Designing a minibinder for a Novosphingobium oxidoreductase

The target is a putative FAD-dependent pyridine nucleotide-disulphide oxidoreductase from Novosphingobium, possibly just one domain of it: MIPCDAVIVGVGIVPATSLARDAGIGVNNGIIVDRRCQTSNPAVFAAGDVAEQDGFFGGRFRQETYQNAADQAQAAALAMLGQEVSYCKPMWYWSDQFDLNIQFCGQIPVDAEVAIRGEMDSNAFVAFFLAGQAIEGVLTVNRAPDMGVGKRLVERRARASAASLADAGVSLRDLLKQAS

The starting binder has 93 residues: GEEEEEEEAIKEAWKLAKKIKKLAKKLGKKVKIKLLDVSGDSPEDRKYFVDTVKKKEEERKKLKKKGKKDPKNELEIVLAIDAKEGSFIAVIN

In silico complex, binder last:
Amino acid sequence: MIPCDAVIVGVGIVPATSLARDAGIGVNNGIIVDRRCQTSNPAVFAAGDVAEQDGFFGGRFRQETYQNAADQAQAAALAMLGQEVSYCKPMWYWSDQFDLNIQFCGQIPVDAEVAIRGEMDSNAFVAFFLAGQAIEGVLTVNRAPDMGVGKRLVERRARASAASLADAGVSLRDLLKQAS
Amino acid sequence: GEEEEEEEAIKEAWKLAKKIKKLAKKLGKKVKIKLLDVSGDSPEDRKYFVDTVKKKEEERKKLKKKGKKDPKNELEIVLAIDAKEGSFIAVIN
């Protein structure tokens, strides 16, 4: 006989933050977690819409996307099992509207310089959003294959000029190698 | 309706529990997972979670005084999950 218990799901952001507060766990705009998804109580982990985490671009941030919930849950599971993990990723989401697949990763900085790869009048282009030369955001419209490299450019905090990013003759993968 | 949403939440909670058990098995760890209904429908489960967290805090304080104690490859994980959004809060032993 093996003793096993089932874990019952408590749902919603408001119920989970009230539960955490009652248990003496730090709460602000969500349950405060570090990059191991660990709360102010070392035995307690939180992930998903309820978690207030380090923003990839600084500050504290609550991310309500499906991709964050899935990825952060994986990170939390590994952390609960004693594995080394550090979760801090830019937001990534997508939408299919009519015949357009639209994806975005990162942020649009204040006074962002925009580089358009392809033609905005077409149904297929990539837009990069720059703070100085730092790539902080990427938008793809019917260019889903480019989001793979685009996300990595954002995640590695790659730097490039708007001219280079707009030049279809410049390989995005080569720019990614330079960011190493 | 609400019954369909509750059924989906339970299914998502079990999916996460199975995923944690698979990861634990790959790591040579044994886990026991306890699901609690911490919505508005089970005050007893909410109290159990709160009490469990406070007990673990007290146990950790005692272990610091006597040195760390290894709980024999068994972890108790109590999960609260918003299945629609994938949110959860968990306490471990």
């Amino acid at each position: 006989m093996i003793p096993c218990d089932a874990v019952i799901v408590g749902v919603g952001i408001v119920p989970a933050t009230s539960l955490a507060r009652d248990a003496g766990i730090g709460v602000n705009n969500g349950i405060i977690v570090d990059r191991r998804c660990q709360t102010s109580n070392p035995a307690v982990f939180a992930a998903g819409d309820v978690a207030e985490q380090d923003g990839f671009f600084g500050g504290r941030f609550r991310q309500e996307t499906y991709q964050n919930a899935a990825d952060q849950a994986q990170a939390a599971a590994l952390a609960m099992l004693g594995q080394e993990v550090s979760y801090c990723k830019p937001m990534w989401y997508w939408s299919d509207q009519f015949d357009l697949n639209i994806q975005f990763c990162g942020q649009i900085p204040v006074d962002a310089e925009v580089a358009i790869r392809g033609e905005m009048d077409s149904n297929a282009f990539v837009a990069f959003f720059l703070a100085g030369q730092a790539i902080e955001g990427v938008l793809t419209v019917n260019r889903a294959p480019d989001m793979g490299v685009g996300k990595r450019l954002v995640e590695r905090r790659a730097r490039a000029s708007a001219a280079s990013l707009a030049d279809a003759g410049v390989s995005l993968r080569d720019l990614l190698k330079q960011a190493s | 309706g609400e019954e369909e949403e509750e059924e989906e939440a339970i299914k998502e909670a079990w999916k996460l529990a199975k995923k944690i058990k698979k990861l634990a098995k790959k790591l040579g760890k044994k886990v026991k997972i306890k699901l609690l209904d911490v919505s508005g429908d089970s005050p007893e489960d909410r109290k159990y979670f709160v009490d469990t967290v406070k007990k673990k805090e007290e146990e950790r304080k005692k272990l610091k005084k006597k040195g760390k104690k290894d709980p024999k490859n068994e972890l108790e994980i109590v999960l609260a999950i918003d299945a629609k959004e994938g949110s959860f809060i968990a306490v471990i032993n």

The site is largely hydrophobic. Binder strand 3 pairs with the target strand around F45 to A47, beside a target loop containing D49. Binder helix 2 lies against target L78 and L81, and helix 3 against target L19 to A23. All structures and effects on binding here come from computation, not measurement. Each round changes the best binder so far, called the current lead.

What do L23K, I89M and I92V do? Predicted affinity is about the same, so the starting design stays. Binder K23 still rests on target L78, and V92 keeps the contacts isoleucine made. On strand 3, M89 trades target V44 for L19 and I31, apparently an even exchange of hydrophobic surface.

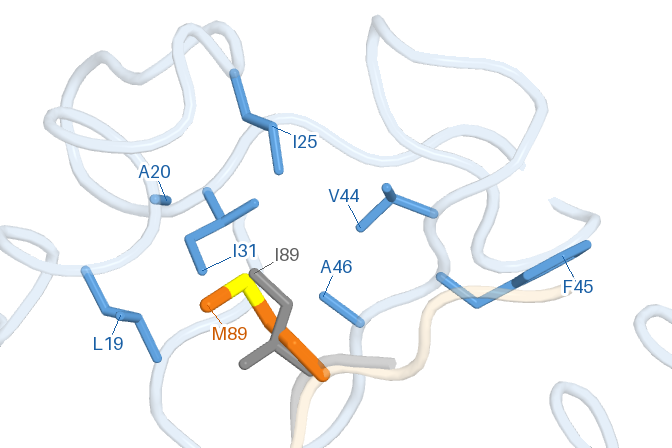
I89M among target L19, A20, I31, V44 and A46, with the old side chain gray, the new one orange and target residues blue. Throughout, dashed lines are the polar contacts of just the one model drawn; only those that persist from model to model count as bonds in the text.

How do L36V, V50I and R60V fare? Predicted affinity is lower. Binder I50 adds target L19 to its neighbors, but the pose moves, V36 loses its backbone bonds to target I8 and G10, and V60 leaves target P42. Those losses may outweigh the gain.

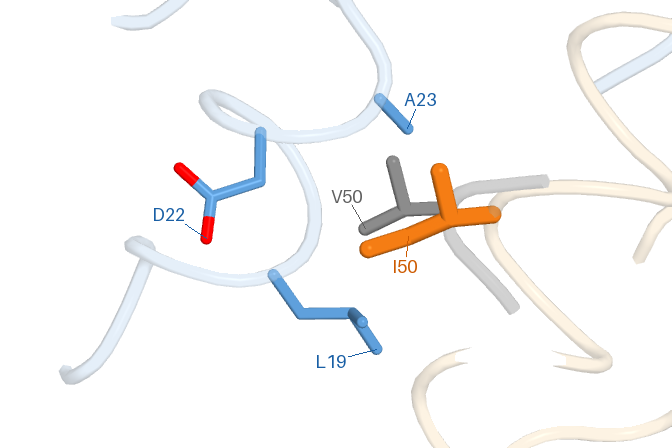
V50I beside target L19, D22 and A23.

What about A13V and V78L? They lower predicted affinity. Neither position had a steady target contact, and binder L78 now only grazes target C4, A6 and V7. The added bulk may be what repositions the binder, whose I89 loses target V44.

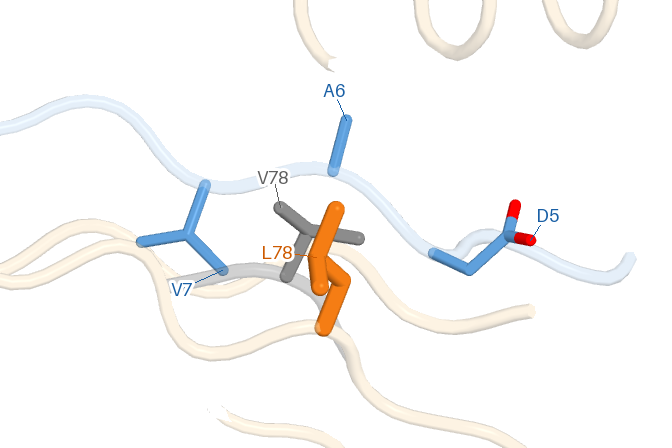
V78L near target D5, A6 and V7.

What comes of E85S with I92V? Predicted affinity is higher, and this becomes the current lead. Binder V92 retains its backbone bond to target A43 and its packing on F45 and M80. In the loop, serine removes a negative charge beside target D49, plausibly easing repulsion, though that change is not isolated. As the pose adjusts, binder I77 reaches target M80, and binder R46 swaps its salt bridge with target D22 for a hydrogen bond to the P15 backbone.

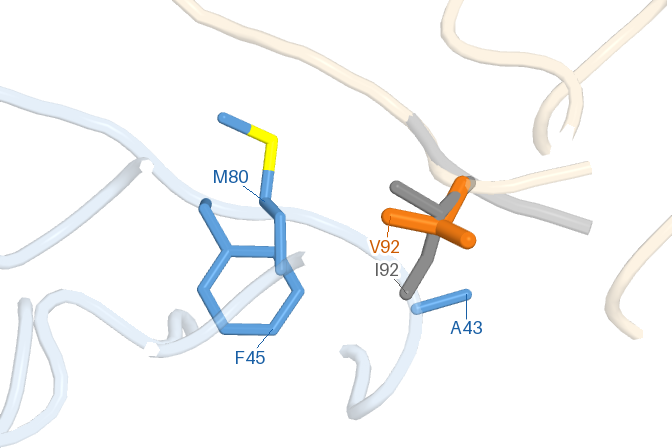
I92V with target A43, F45 and M80.

How does the binder take I20F, F49L and R60Y? The result is lower predicted affinity. Binder F20 presses on target A77 and M80, which isoleucine only brushed, while L49 and Y60 keep their partners, target L19 and P42. The pose shifts, however, and binder I89 loses target A20 and V44, perhaps costing more than the ring adds.

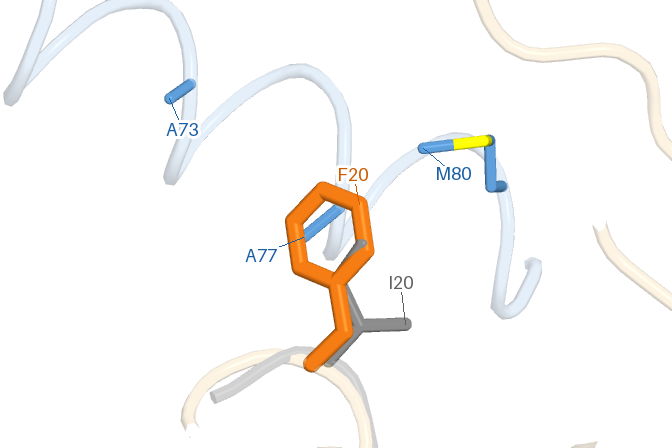
I20F facing target A73, A77 and M80.

What follows from L23R, L27M and V92A? Predicted affinity drops. On helix 2, R23 gains target L81 and a hydrogen bond to Q83, and M27 keeps leucine's contacts. Binder A92 no longer reaches target F45, and its neighbor V91 loses target A43, suggesting that alanine leaves this spot underfilled.

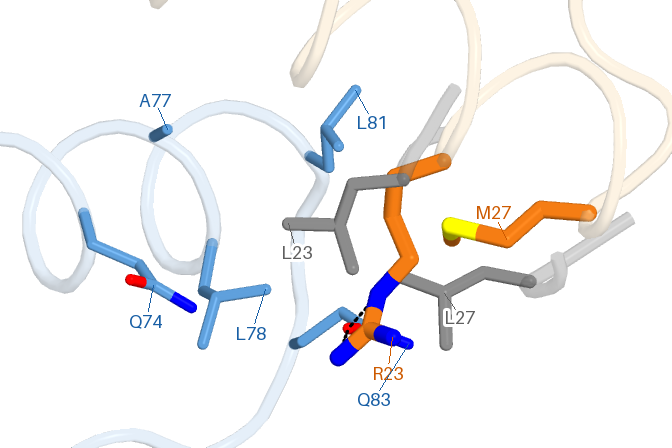
L23R and L27M near target L78, L81 and Q83.

What happens with A13G, K72E and G86N? This combination has higher predicted affinity and takes over as the current lead. Binder positions 13 and 72 make no steady target contact before or after. N86 lightly touches target A47 to D49 and A69, while binder S85 gains a backbone bond to target D49 and binder S87 settles on target G48. A better seated loop could explain the gain, although no single change can claim it.

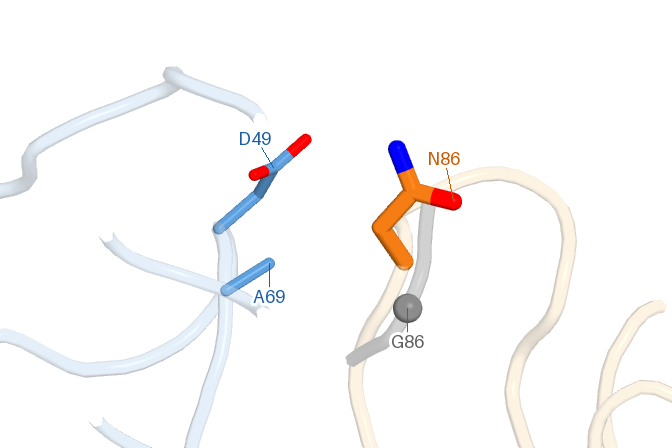
G86N near target D49 and A69.

Where do V50I and S85E leave things? Predicted affinity holds level, and the current lead stays. Binder I50 again picks up target L19. E85 lies against target A16 and gives up its backbone bond to target D49, but binder N86 forms one instead, which may compensate.

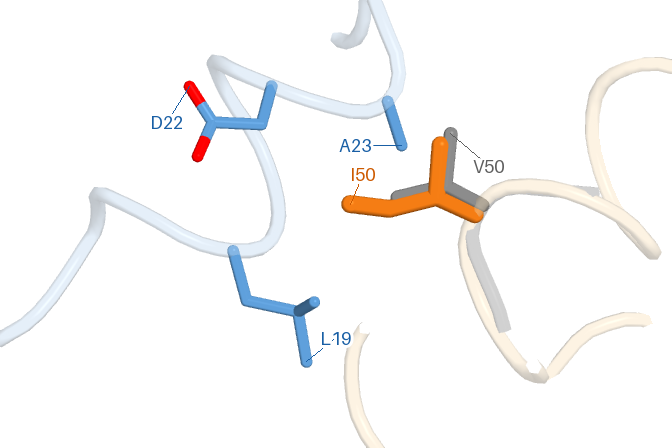
V50I alongside target L19, D22 and A23.

What is the effect of L75N and F88Y? There is no clear difference in predicted affinity, so neither is kept. Binder N75 loses target L81. Y88 keeps its backbone bond to target A47 and its packing on A73, but no longer packs on A47, A76 or M80. New contacts, including binder L16 on target A73, may offset this.

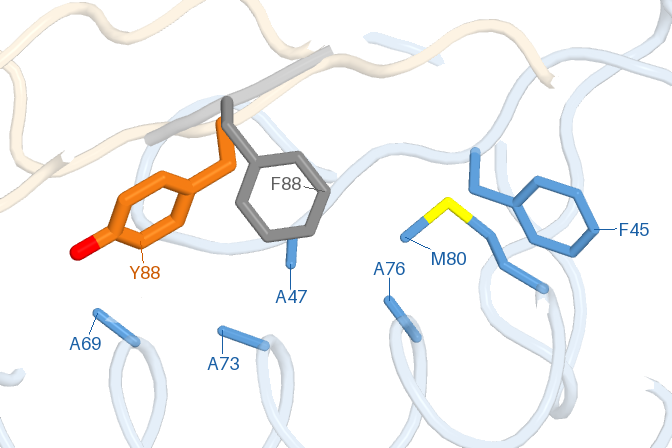
F88Y among target A47, A73, A76 and M80.

How about L23E, S39T and P43K? Predicted affinity is essentially unchanged, as is the current lead. Binder E23 lies on target L78 as leucine did, presumably through its carbon stem. T39 loses only a faint touch on target P15, and binder position 43 stays out of contact.

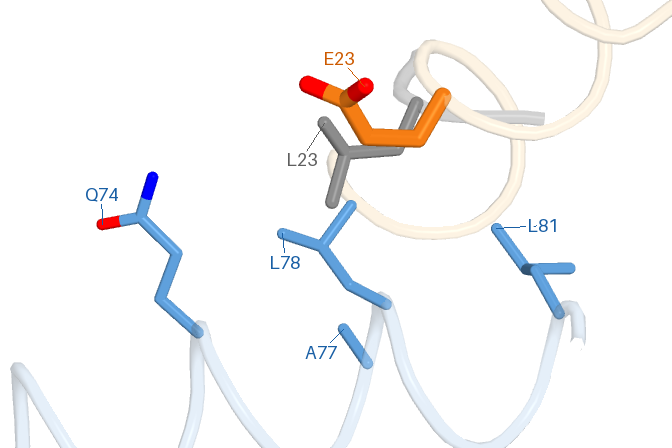
L23E near target A77, L78 and L81.

And L23E with V38I and K66E? The current lead stands, with predicted affinity about equal. Binder E23 keeps target L78, I38 adds target A16 to L19, and position 66 has no steady contact. Binder R46 regains its salt bridge with target D22, with no evident net benefit.

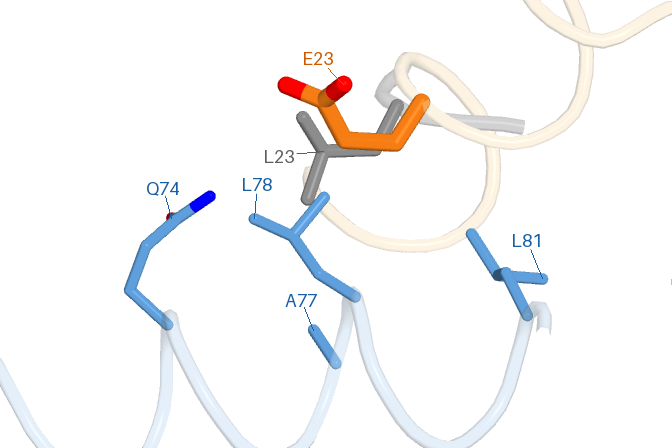
L23E with target Q74, A77, L78 and L81.

What do K19F and A90S bring? They leave predicted affinity much as it was and are not adopted. Binder F19 covers target Q74 and A77, where lysine only skimmed Q74. The more polar S90 keeps its backbone bond to target F45 but loses target M80, so the effects may cancel.

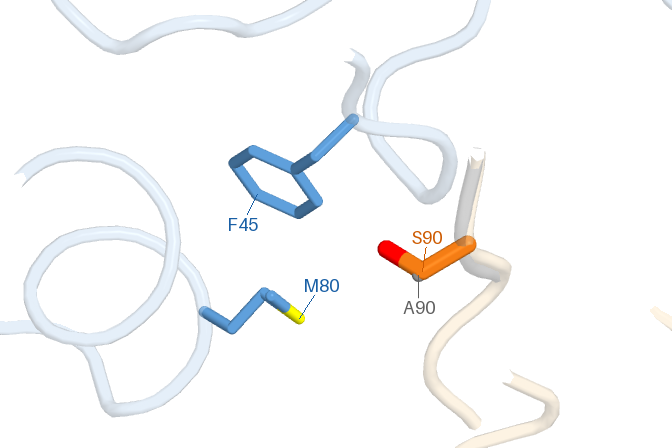
A90S beside target F45 and M80.

How do S85E and N86G turn out? Predicted affinity is lower. Binder E85 loses the backbone bond to target D49, and G86 does not replace it. Since S85E was tolerated with N86 present, asparagine may help hold this loop against the target.

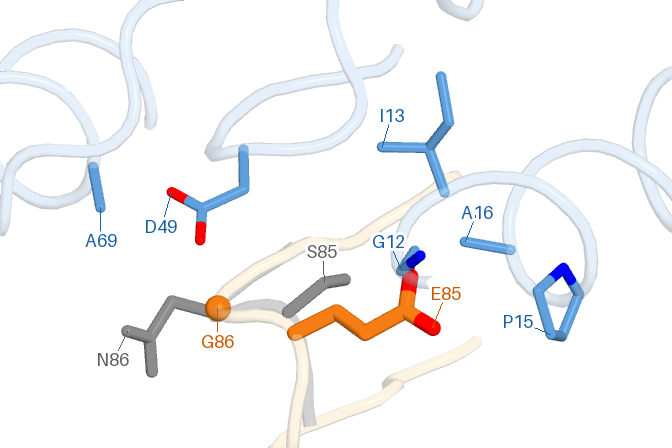
N86G and S85E near target A16, D49 and A69.

What results from L23I, V38M and V92W? Predicted affinity is far lower. Binder I23 adds target L81, M38 moves from target L19 to V9, and W92 keeps its backbone bond but loses target F45 and M80. The pose changes, and binder F88 comes off target A76 and M80. Tryptophan may be too large to sit where valine does.

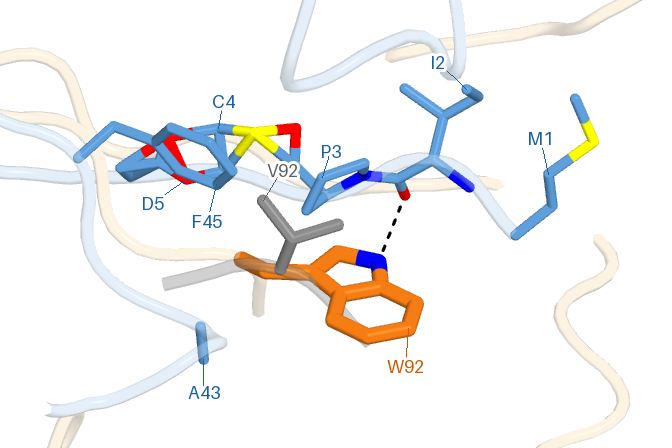
V92W near target C4, D5, A43 and F45.

What of A24Q, K29Y and F49Y? Here predicted affinity falls sharply. Binder Q24 has only a glancing contact with target L81, on which alanine packed, while Y29 gains packing and a hydrogen bond there. Binder Y49 remains on target L19. Polar groups may suit these hydrophobic spots poorly, but the contacts do not explain so large a fall.

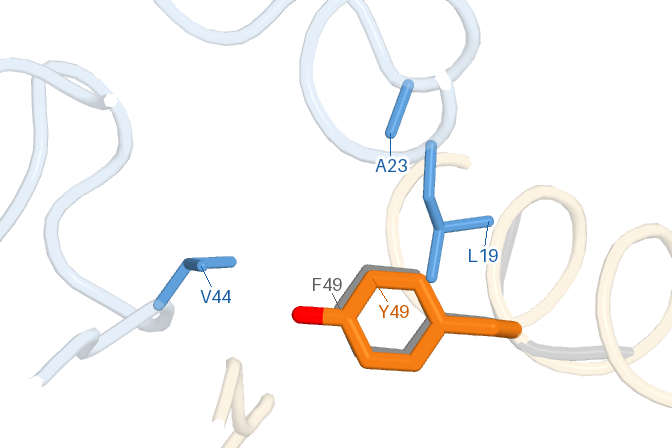
F49Y beside target L19, A23 and V44.

How does the design respond to S85K, N86G and S87L? Its predicted affinity is lower. Binder K85 rests on target A16 without the backbone bond to D49, and G86 makes only slight contact. L87 loses serine's hydrogen bonds to the backbone of target D49 and V50. Leucine has no hydroxyl, and the loop probably loses its polar anchoring.

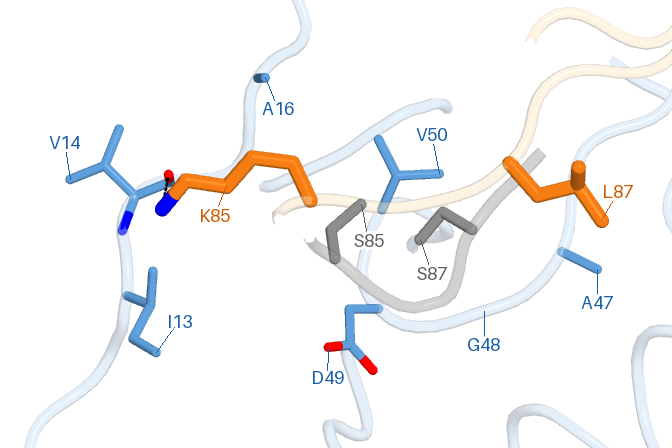
S87L and S85K near target A16, G48, D49 and V50.

What do I20M and V92P do? Much lower predicted affinity follows. Binder M20 stays on target A77. P92 still packs on target F45 and M80, but proline has no amide hydrogen, and the backbone bond to target A43 disappears. Disrupted strand pairing is the likely cause, and the pose shifts too.

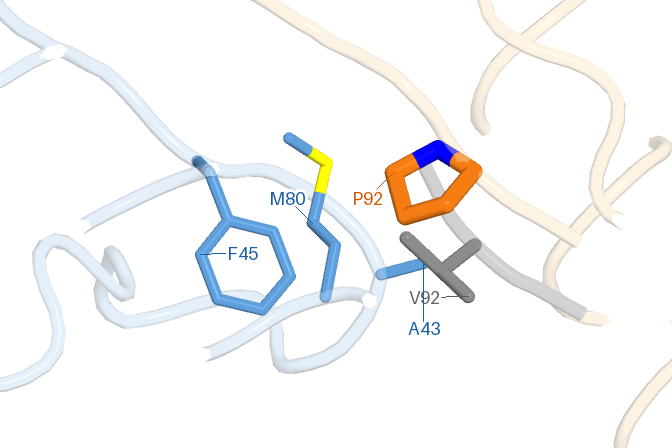
V92P with target A43, F45 and M80.

The best design overall carries A13G, K72E, E85S, G86N and I92V, with a confidently modelled interface and far higher predicted affinity than the start: GEEEEEEEAIKEGWKLAKKIKKLAKKLGKKVKIKLLDVSGDSPEDRKYFVDTVKKKEEERKKLKKKGKKDPENELEIVLAIDAKSNSFIAVVN

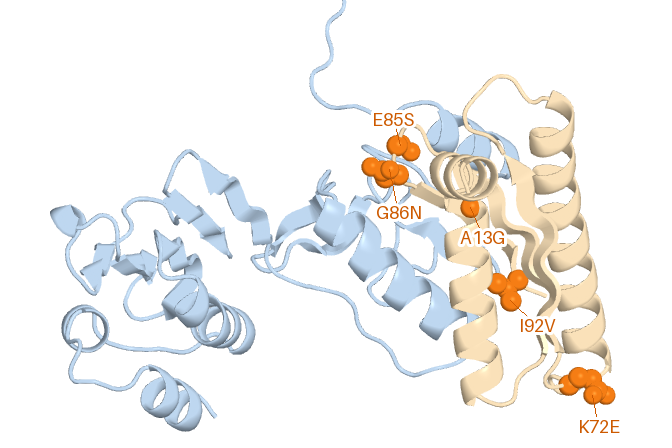
The whole final complex, with the target pale blue, the binder pale orange and side chains that differ from the start as orange spheres.

So what does this target want? The predictions favor a binder strand whose positions 88, 90 and 92 bond to the backbone of target A47, F45 and A43, with hydrophobic side chains along it. Valine or isoleucine suits position 92, whereas designs with alanine, tryptophan or proline there fare worse. Just before it, they favor the small polar residues S85, N86 and S87, which seat the binder against target G48 to V50.

The helices supply mostly nonpolar cover: binder I20, A24 and L27 against target A77 and L81, and F49, V50 and V53 against target L19, A23 and V44. Binder position 23 tolerates either charge. The predictions argue against breaking the strand pairing, stripping the loop's hydrogen bonds, or adding bulk that displaces the binder. Because changes came in groups, each preference for a single residue remains an inference.